The target is a DUF4406 domain-containing protein from Erysipelotrichales.

Target sequence: MKVYISQPYAFKSDEEIVKVREDIIKQLHAYLKDVEVLDSVIQKEQTFGLKQLSQSILVLSDADAIIFAPGWEKSRGCRIEHTIAEEFHIPIINLQKKD

Starting nanobody, numbered sequentially along the chain: EVQLVESGGGVVQPGGSLRLSCAASGFTISDYITYWYRQAAGIERELIASITRKGKTLYVDSVKGRFTISRDNSENTMYLQMNSLRAEDTGLYYCARAREGYTTIDVGNTDSVDYWGQGTLVTVSS

Structure prediction before any mutation:
């Protein structure tokens, strides 16, 4: 199963972005088997808002599922990706336990 | 109207195999995300595996290559092939269907489910 990670980039250092990504990857592998996380290289470029989002959407279009990082609701890009997932029926993985 | 009926449970020795079936009626199984859950005594139902509308499969780590989820759309039936069974696999196995229009796979809870089967008991003992 190919998984796309949707995470906020605005006002974050490269180190913060990588740390969030690594934490999510660790969680995915701790709970799930046979998960391939899609490459985030396209998401390194934050200078071209809409162009960068279009490249992220191309990567998302190859995904079998999507997972959202904490704080995604405050990110325009993540909210758009969430809307795409809902409208195109891309499964959203939720690792949060009840209570 | 909507029903899910599990079958194939039984008593098996450690290292054995079982194949569970989930016959669906009242809906087309490939139109929904569908799941296998299990419940051991004293534990909440836990996700084992899921199959998406497109047929992509997801497994929890605890079944690590021992279980295979599959679907036969012409029979409107979902399956769970269980190999290398262990004592900790003992429990009641449920098939489940996602809520209409729901696209979230909840790994740590059951909020995504609107219909459950009655369950089929799997006992792994020597």
């Amino acid at each position: 199963m190919k998984v796309y990670i949707s995470q906020p980039y605005a006002f974050k250092s490269d180190e913060e972005i990588v740390k969030v990504r690594e934490d999510i990857i660790k969680q995915l592998h701790a709970y799930l088997k046979d998960v391939e996380v899609l490459d985030s290289v396209i998401q390194k470029e934050q200078t071209f808002g809409l162009k960068q989002l279009s490249q992220s959407i191309l990567v998302l279009s190859d995904a079998d599922a999507i997972i959202f990082a904490p704080g995604w609701e405050k990110s325009r890009g993540c909210r758009i990706e969430h809307t795409i997932a809902e409208e195109f029926h891309i499964p959203i993985i939720n690792l949060q336990k009840k209570d | 109207e909507v029903q899910l009926v599990e079958s194939g449970g039984g008593v098996v020795q450690p290292g054995g195999s079982l194949r569970l079936s989930c016959a669906a009626s009242g809906f087309t199984i490939s139109d929904y995300i569908t799941y296998w859950y299990r419940q051991a005594a004293g534990i909440e139902r836990e996700l084992i595996a899921s199959i998406t509308r497109k047929g992509k499969t997801l497994y929890v780590d605890s079944v690590k290559g021992r279980f295979t989820i599959s679907r036969d759309n012409s029979e409107n039936t979902m399956y769970l092939q269980m190999n290398s069974l262990r004592a900790e696999d003992t429990g009641l196995y449920y098939c489940a269907r996602a809520r209409e229009g729901y696209t979230t796979i909840d790994v740590g809870n059951t909020d995504s489910v609107d219909y459950w089967g009655q369950g089929t008991l799997v006992t792994v003992s020597s």

All structures and binding outcomes here come from computation, and none has been measured.

The first mutant carries L58F in CDR2 and gives a large predicted loss against the starting design, which serves as the template. The binder's L58 rests against the target's M1, L32 and I93, whereas the F58 mutant cannot be placed on the target with confidence. A branched aliphatic side chain probably fits this hydrophobic patch better than a broad, rigid ring. The template keeps L58.

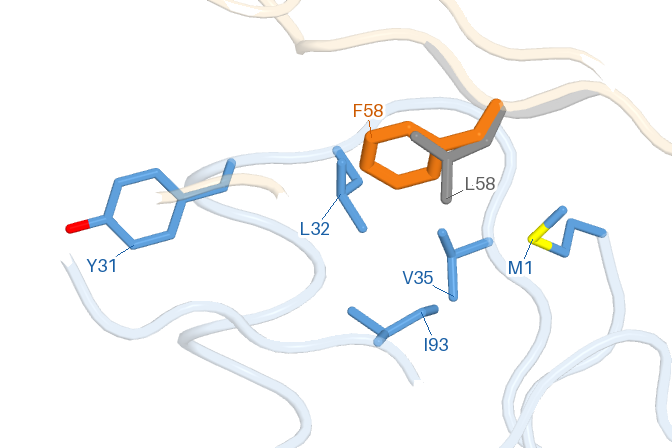
L58F, overlaid on the earlier design's pose, is shown with the old side chain in gray, the new one in orange and target residues M1, Y31, L32, V35 and I93 in blue. In every panel, a dashed line is a polar contact in that particular model; only those that persist from model to model count as bonds in the text.

K56H, also in CDR2, brings a large predicted loss. In the template, K56 lies against the target's acidic D64, and with histidine there is no reliable model of the complex. Histidine is shorter and mostly uncharged at neutral pH, so it may lack both the reach and the charge that suit this aspartate. The mutation is dropped.

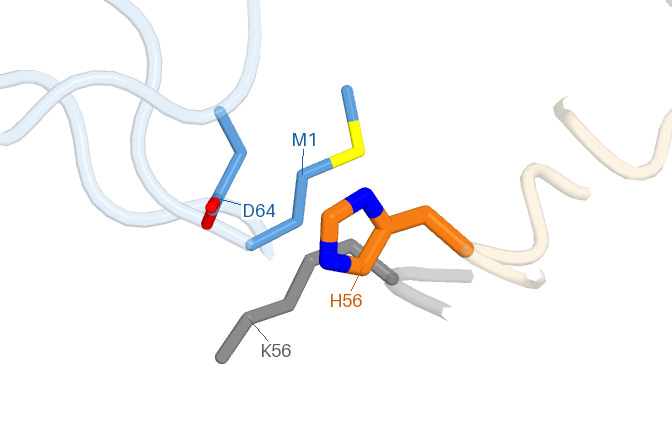
K56H is shown beside the target's M1 and D64.

Pairing I33V in CDR1 with L58H in CDR2 results in a large predicted loss. The binder's I33 touches the target's P91, and its L58 covers the target's M1, L32 and I93, but the mutant's binding mode is uncertain. Valine trims one nonpolar side chain, while histidine puts a polar ring in place of the other. Either could be responsible, and neither is kept.

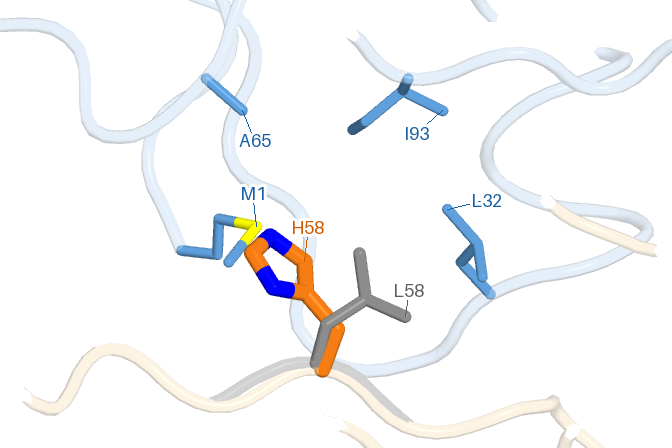
L58H is superimposed on the earlier design's pose, near target residues M1, L32, A65 and I93.

The next mutant combines K56H with T104I in CDR3, and the predicted loss is large. The template's K56 and T104 meet the target's D64 and I92, respectively, and no dependable arrangement emerges once both are changed. Since K56H alone already causes a large loss, this says little about isoleucine at 104. The template is unchanged.

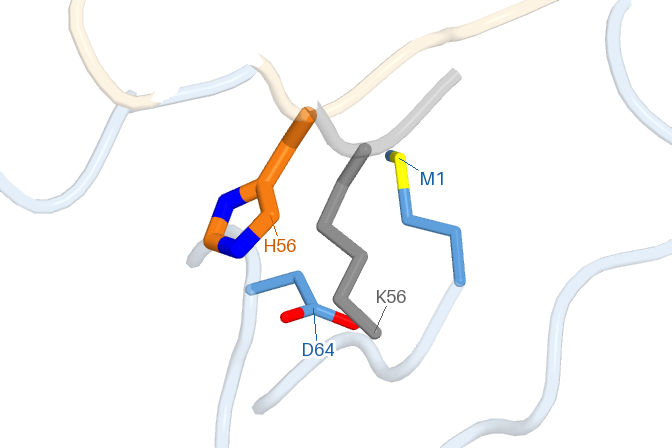
K56H from the double mutant appears with target residues M1 and D64.

I105Y and G108L, both in CDR3, together produce a large predicted loss. The binder's I105 sits against the target's P91 and makes backbone hydrogen bonds with its I92 and N94, much as neighbouring strands do in a sheet. The binder's G108 only grazes the target's N94, Q96, K97 and K98. The mutant's contacts are too uncertain to read, so the two effects cannot be separated, and both mutations are discarded.

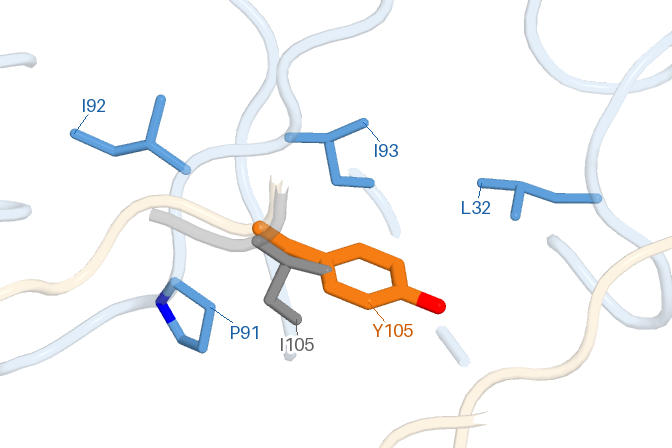
I105Y is drawn with the target's L32, P91, I92 and I93.

For I105F on its own, the result is a large predicted loss. The template's contact with the target's P91 and its backbone pairing with I92 and N94 give way to an uncertain placement. Phenylalanine is still hydrophobic, so that property alone appears insufficient. The compact, β-branched shape of isoleucine may be what lets the two backbones lie together, and I105 stays.

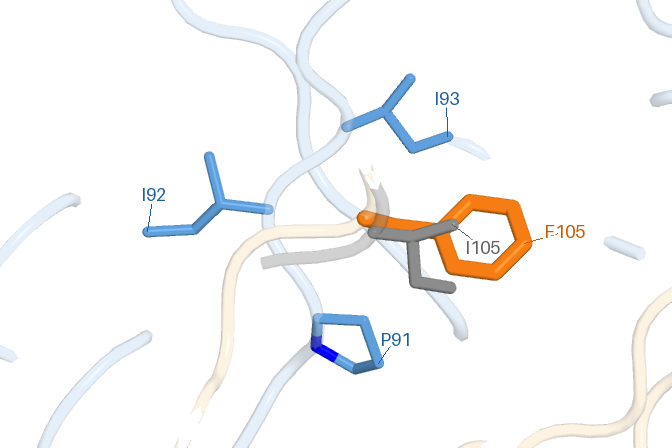
I105F is seen next to target residues P91, I92 and I93.

K56R in CDR2 with V107L in CDR3 comes out as a predicted loss. R56 stays against the target's D64 and adds a salt bridge to it. L107 keeps valine's backbone bond to the target's N94 and its contacts with L32 and L95, and also reaches Y31 and I93. Elsewhere, the binder's D61 gains a hydrogen bond to the backbone of the target's K33, and the binder's D106 settles against the target's N94.

However, the binder's I33 and R53 lose their contacts with the target's P91 and H89, and its Y59 no longer bonds to the backbone of the target's K33. The larger side chains may shift the nanobody, trading established contacts for new ones, though neither mutation is tested alone. The template retains K56 and V107.

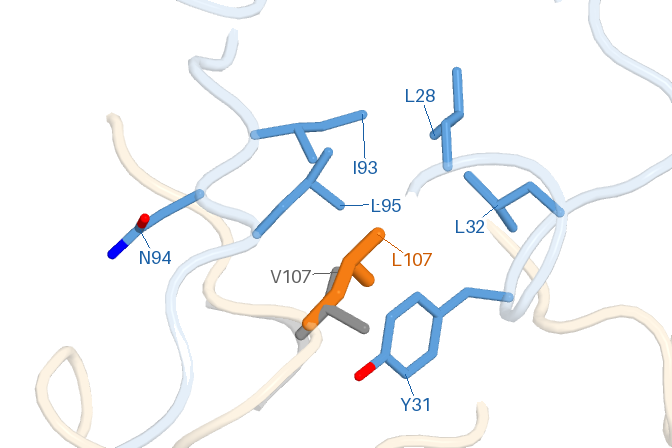
V107L is shown among target residues L28, Y31, L32, I93, N94 and L95.

With K56E, the design takes a large predicted loss. Lysine offers a positive charge beside the target's D64, whereas glutamate would bring two negative charges together, and the mutant has no trustworthy bound structure. Repulsion is a plausible cause, especially as only lysine and arginine at this position appear in well-defined complexes. The mutation is set aside.

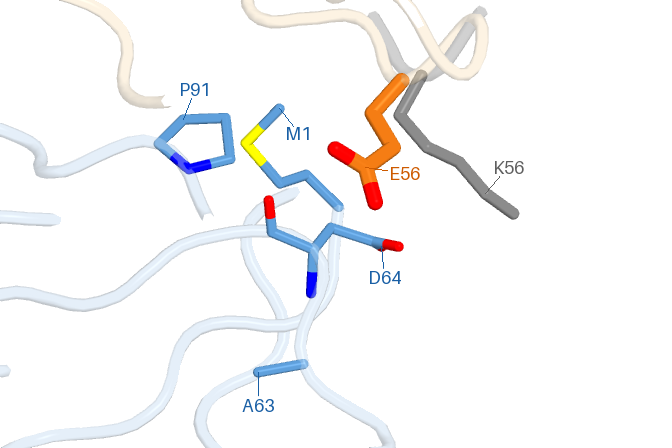
K56E is laid over the earlier design's pose, with the target's M1, A63, D64 and P91.

G108F in CDR3 yields a predicted gain. Glycine, with no side chain, only brushes the end of the target chain, while phenylalanine lies against the target's Y31, L95 and K97. The ring probably buries nonpolar surface that was unused, since a tyrosine ring, a leucine and the hydrocarbon stem of a lysine are all suitable partners. This mutant becomes the template.

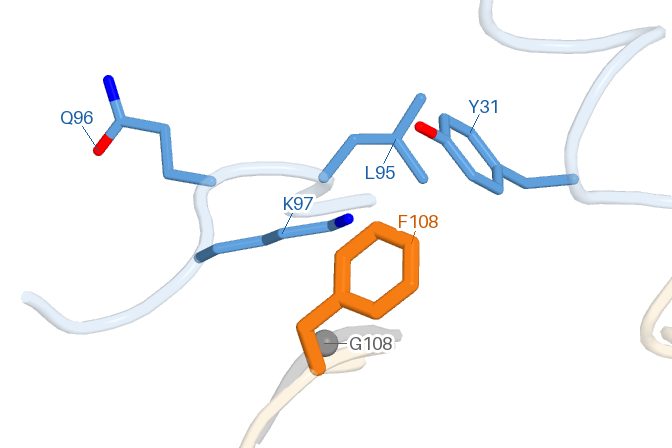
G108F is shown with target residues Y31, L95, Q96 and K97.

On the template that now carries F108, T52Y in CDR2 leads to a predicted loss. Tyrosine preserves threonine's contact with the target's P91 and adds a hydrogen bond to the backbone of its D64. Meanwhile, the binder's I33 comes off the target's P91, and its T103 comes off the target's H89. The bulky ring seems to cost more in surrounding packing than the new bond returns, so T52 remains.

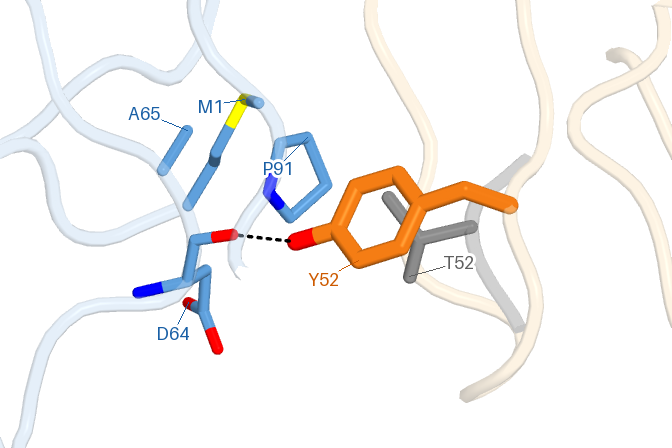
T52Y appears alongside the target's M1, D64, A65 and P91.

The I105Q mutant shows a large predicted loss. Isoleucine rests on the target's P91 in the middle of the backbone pairing with I92 and N94, but with glutamine the nanobody finds no convincing position. A flexible, polar side chain is probably a poor substitute for a nonpolar one that favors an extended backbone. The template keeps its isoleucine.

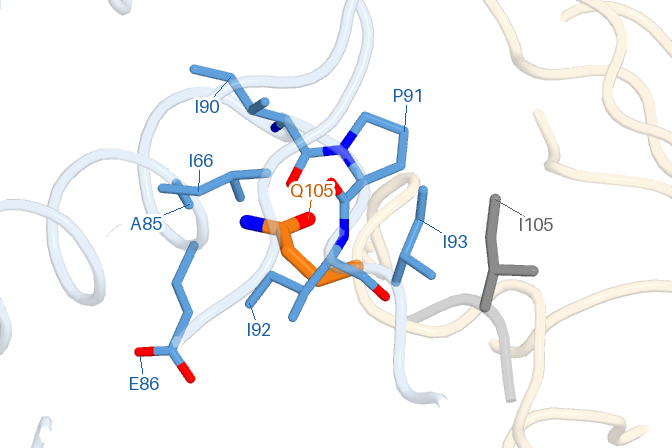
I105Q is overlaid on the earlier design's pose, amid target residues including I90, P91, I92 and I93.

Making I105G and N109K together in CDR3 causes a large predicted loss, with the bound arrangement left unresolved. Glycine removes the side chain that covers the target's P91 and may loosen the paired backbone. The template's N109 touches the target's K98, so a lysine there could also bring like charges close. Their separate shares are unknown, and neither mutation goes forward.

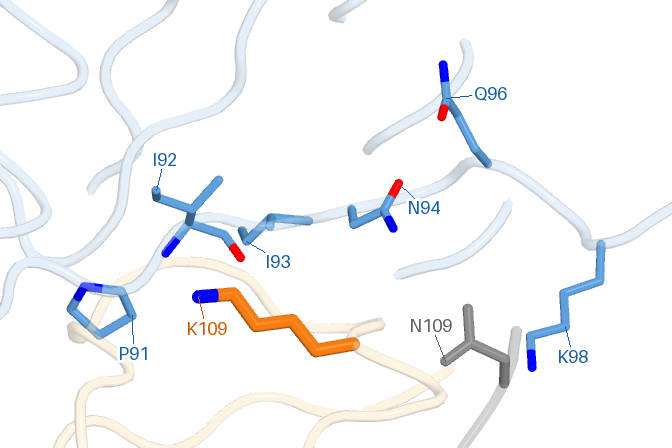
N109K is superimposed on the earlier design's pose, with target residues including N94, Q96 and K98.

A mutant with L58Y in CDR2 and T103K in CDR3 registers a large predicted loss. In the template, L58 meets the target's M1, L32 and I93, while T103 leans on the target's H89 and pairs with the backbone of its I92. The new side chains have no reliably modelled contacts. Each is larger than the one it replaces and could disturb its site, and both are left behind.

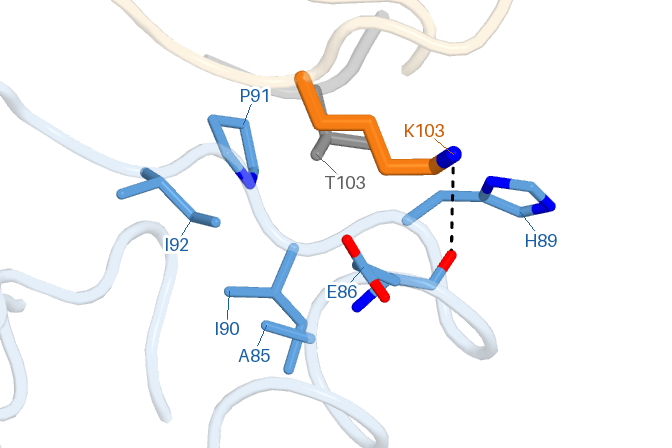
T103K is drawn near the target's A85, E86, H89, I90, P91 and I92.

Taken alone, L58Y gives a large predicted loss. Leucine's fit against the target's M1, L32 and I93 is again replaced by an ill-defined complex, so the previous result can be explained without T103K. Every mutant with a ring at 58 fares badly, which suggests a patch that is selective for shape. L58 is retained.

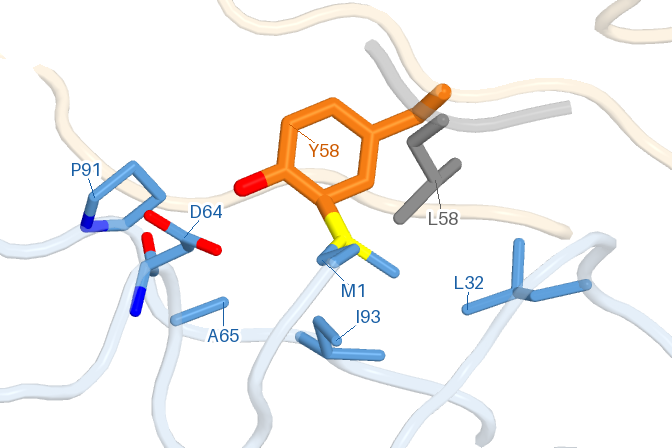
L58Y is shown with target residues M1, L32, D64, A65, P91 and I93.

T104M and F108M, both in CDR3, add up to a large predicted loss. M104 keeps threonine's contact with the target's I92 and extends to N94. M108 touches the target's Y31, L95 and K97, as phenylalanine does, and Q96 as well. These contacts do not explain the loss. Flexible methionines may be costlier to hold in place than a β-branched residue and a ring, but neither mutation is isolated. The template stands.

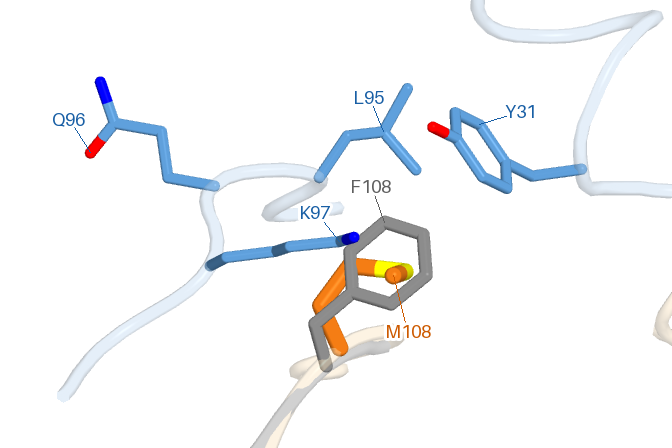
F108M is seen beside the target's Y31, L95, Q96 and K97.

T57S in CDR2 together with A98N in CDR3 delivers a predicted gain. Binder residue 57 only skims the target's M1, whether it is threonine or serine, and binder residue 98 makes no lasting contact with the target in either form. The contacts therefore offer no explanation. An effect on the nanobody's own loops is possible, but it cannot be assigned to either mutation. Both join F108 in the template.

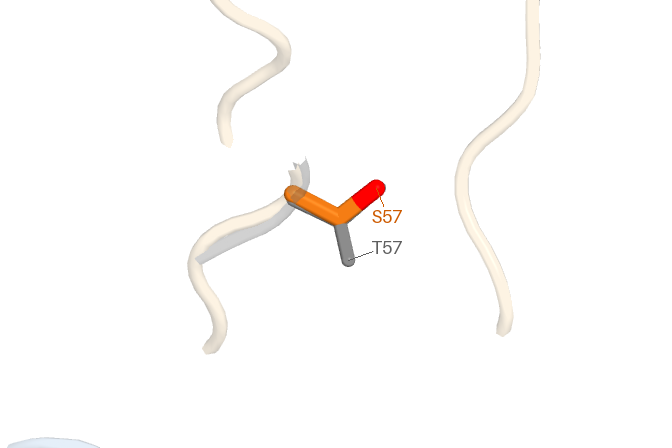
T57S is shown with no target residue near enough to be drawn.

F108Y, made on this updated template, is a predicted loss. Tyrosine meets the same target residues as phenylalanine, Y31, L95 and K97, so the contacts leave the difference unexplained. The added hydroxyl may be partly shielded from water without finding a hydrogen-bond partner. The template keeps F108.

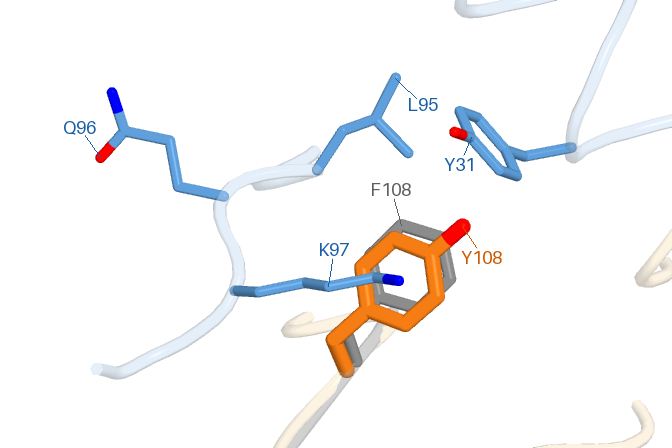
F108Y appears with target residues Y31, L95, Q96 and K97.

The best design overall carries T57S, A98N and G108F. It shows a large predicted gain over the starting nanobody, and its interface is modelled with confidence.

Final sequence: EVQLVESGGGVVQPGGSLRLSCAASGFTISDYITYWYRQAAGIERELIASITRKGKSLYVDSVKGRFTISRDNSENTMYLQMNSLRAEDTGLYYCARNREGYTTIDVFNTDSVDYWGQGTLVTVSS

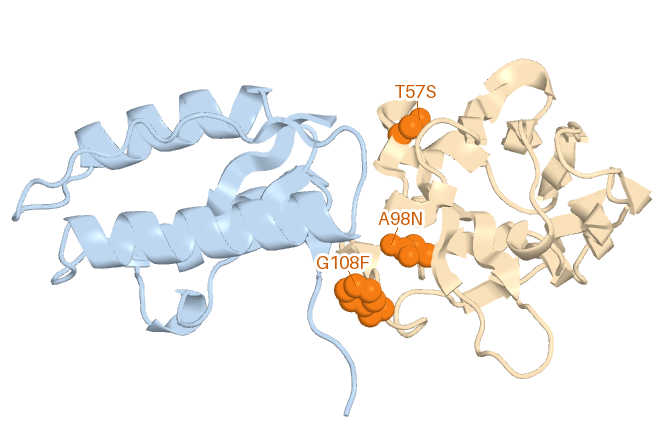
The whole final complex is shown with the target in pale blue, the binder in pale orange and the side chains that differ from the start as orange spheres.

The predictions favor a binder whose CDR3 runs along the target's I92 to N94 strand. The binder's T103, I105 and V107 supply the backbone hydrogen bonds, while its T104 lies against the target's I92 and its D106 bonds to the target's N94. Position 105 does best with isoleucine, whose compact, nonpolar side chain covers the target's P91, and neither phenylalanine nor glutamine can stand in for it. At binder position 108, phenylalanine against the target's Y31, L95 and K97 is preferred to both glycine and tyrosine. Just beyond it in the final model, the binder's N109 touches the target's K98, and its D111 forms a salt bridge with the same lysine.

In CDR2, the predictions favor leucine at 58 against the target's M1 and L32, a positive side chain at 56 beside the target's D64, with lysine the best supported, and a small residue such as threonine at 52, which shares the target's P91 with the binder's I33. The final model also has the binder's R53 hydrogen-bonded to the target's H89, and its Y59 and framework D61 paired with the backbone of the target's K33 and Y31. The binder's S57 and N98 are supported only as a pair.

The models argue against rings at binder positions 52, 58 and 105, histidine or an acid at 56, and methionines at 104 and 108 together. Extra contacts alone do not ensure stronger predicted binding, particularly when established ones disappear. The one mutation shown to give a predicted gain by itself adds a nonpolar ring where the binder had no side chain.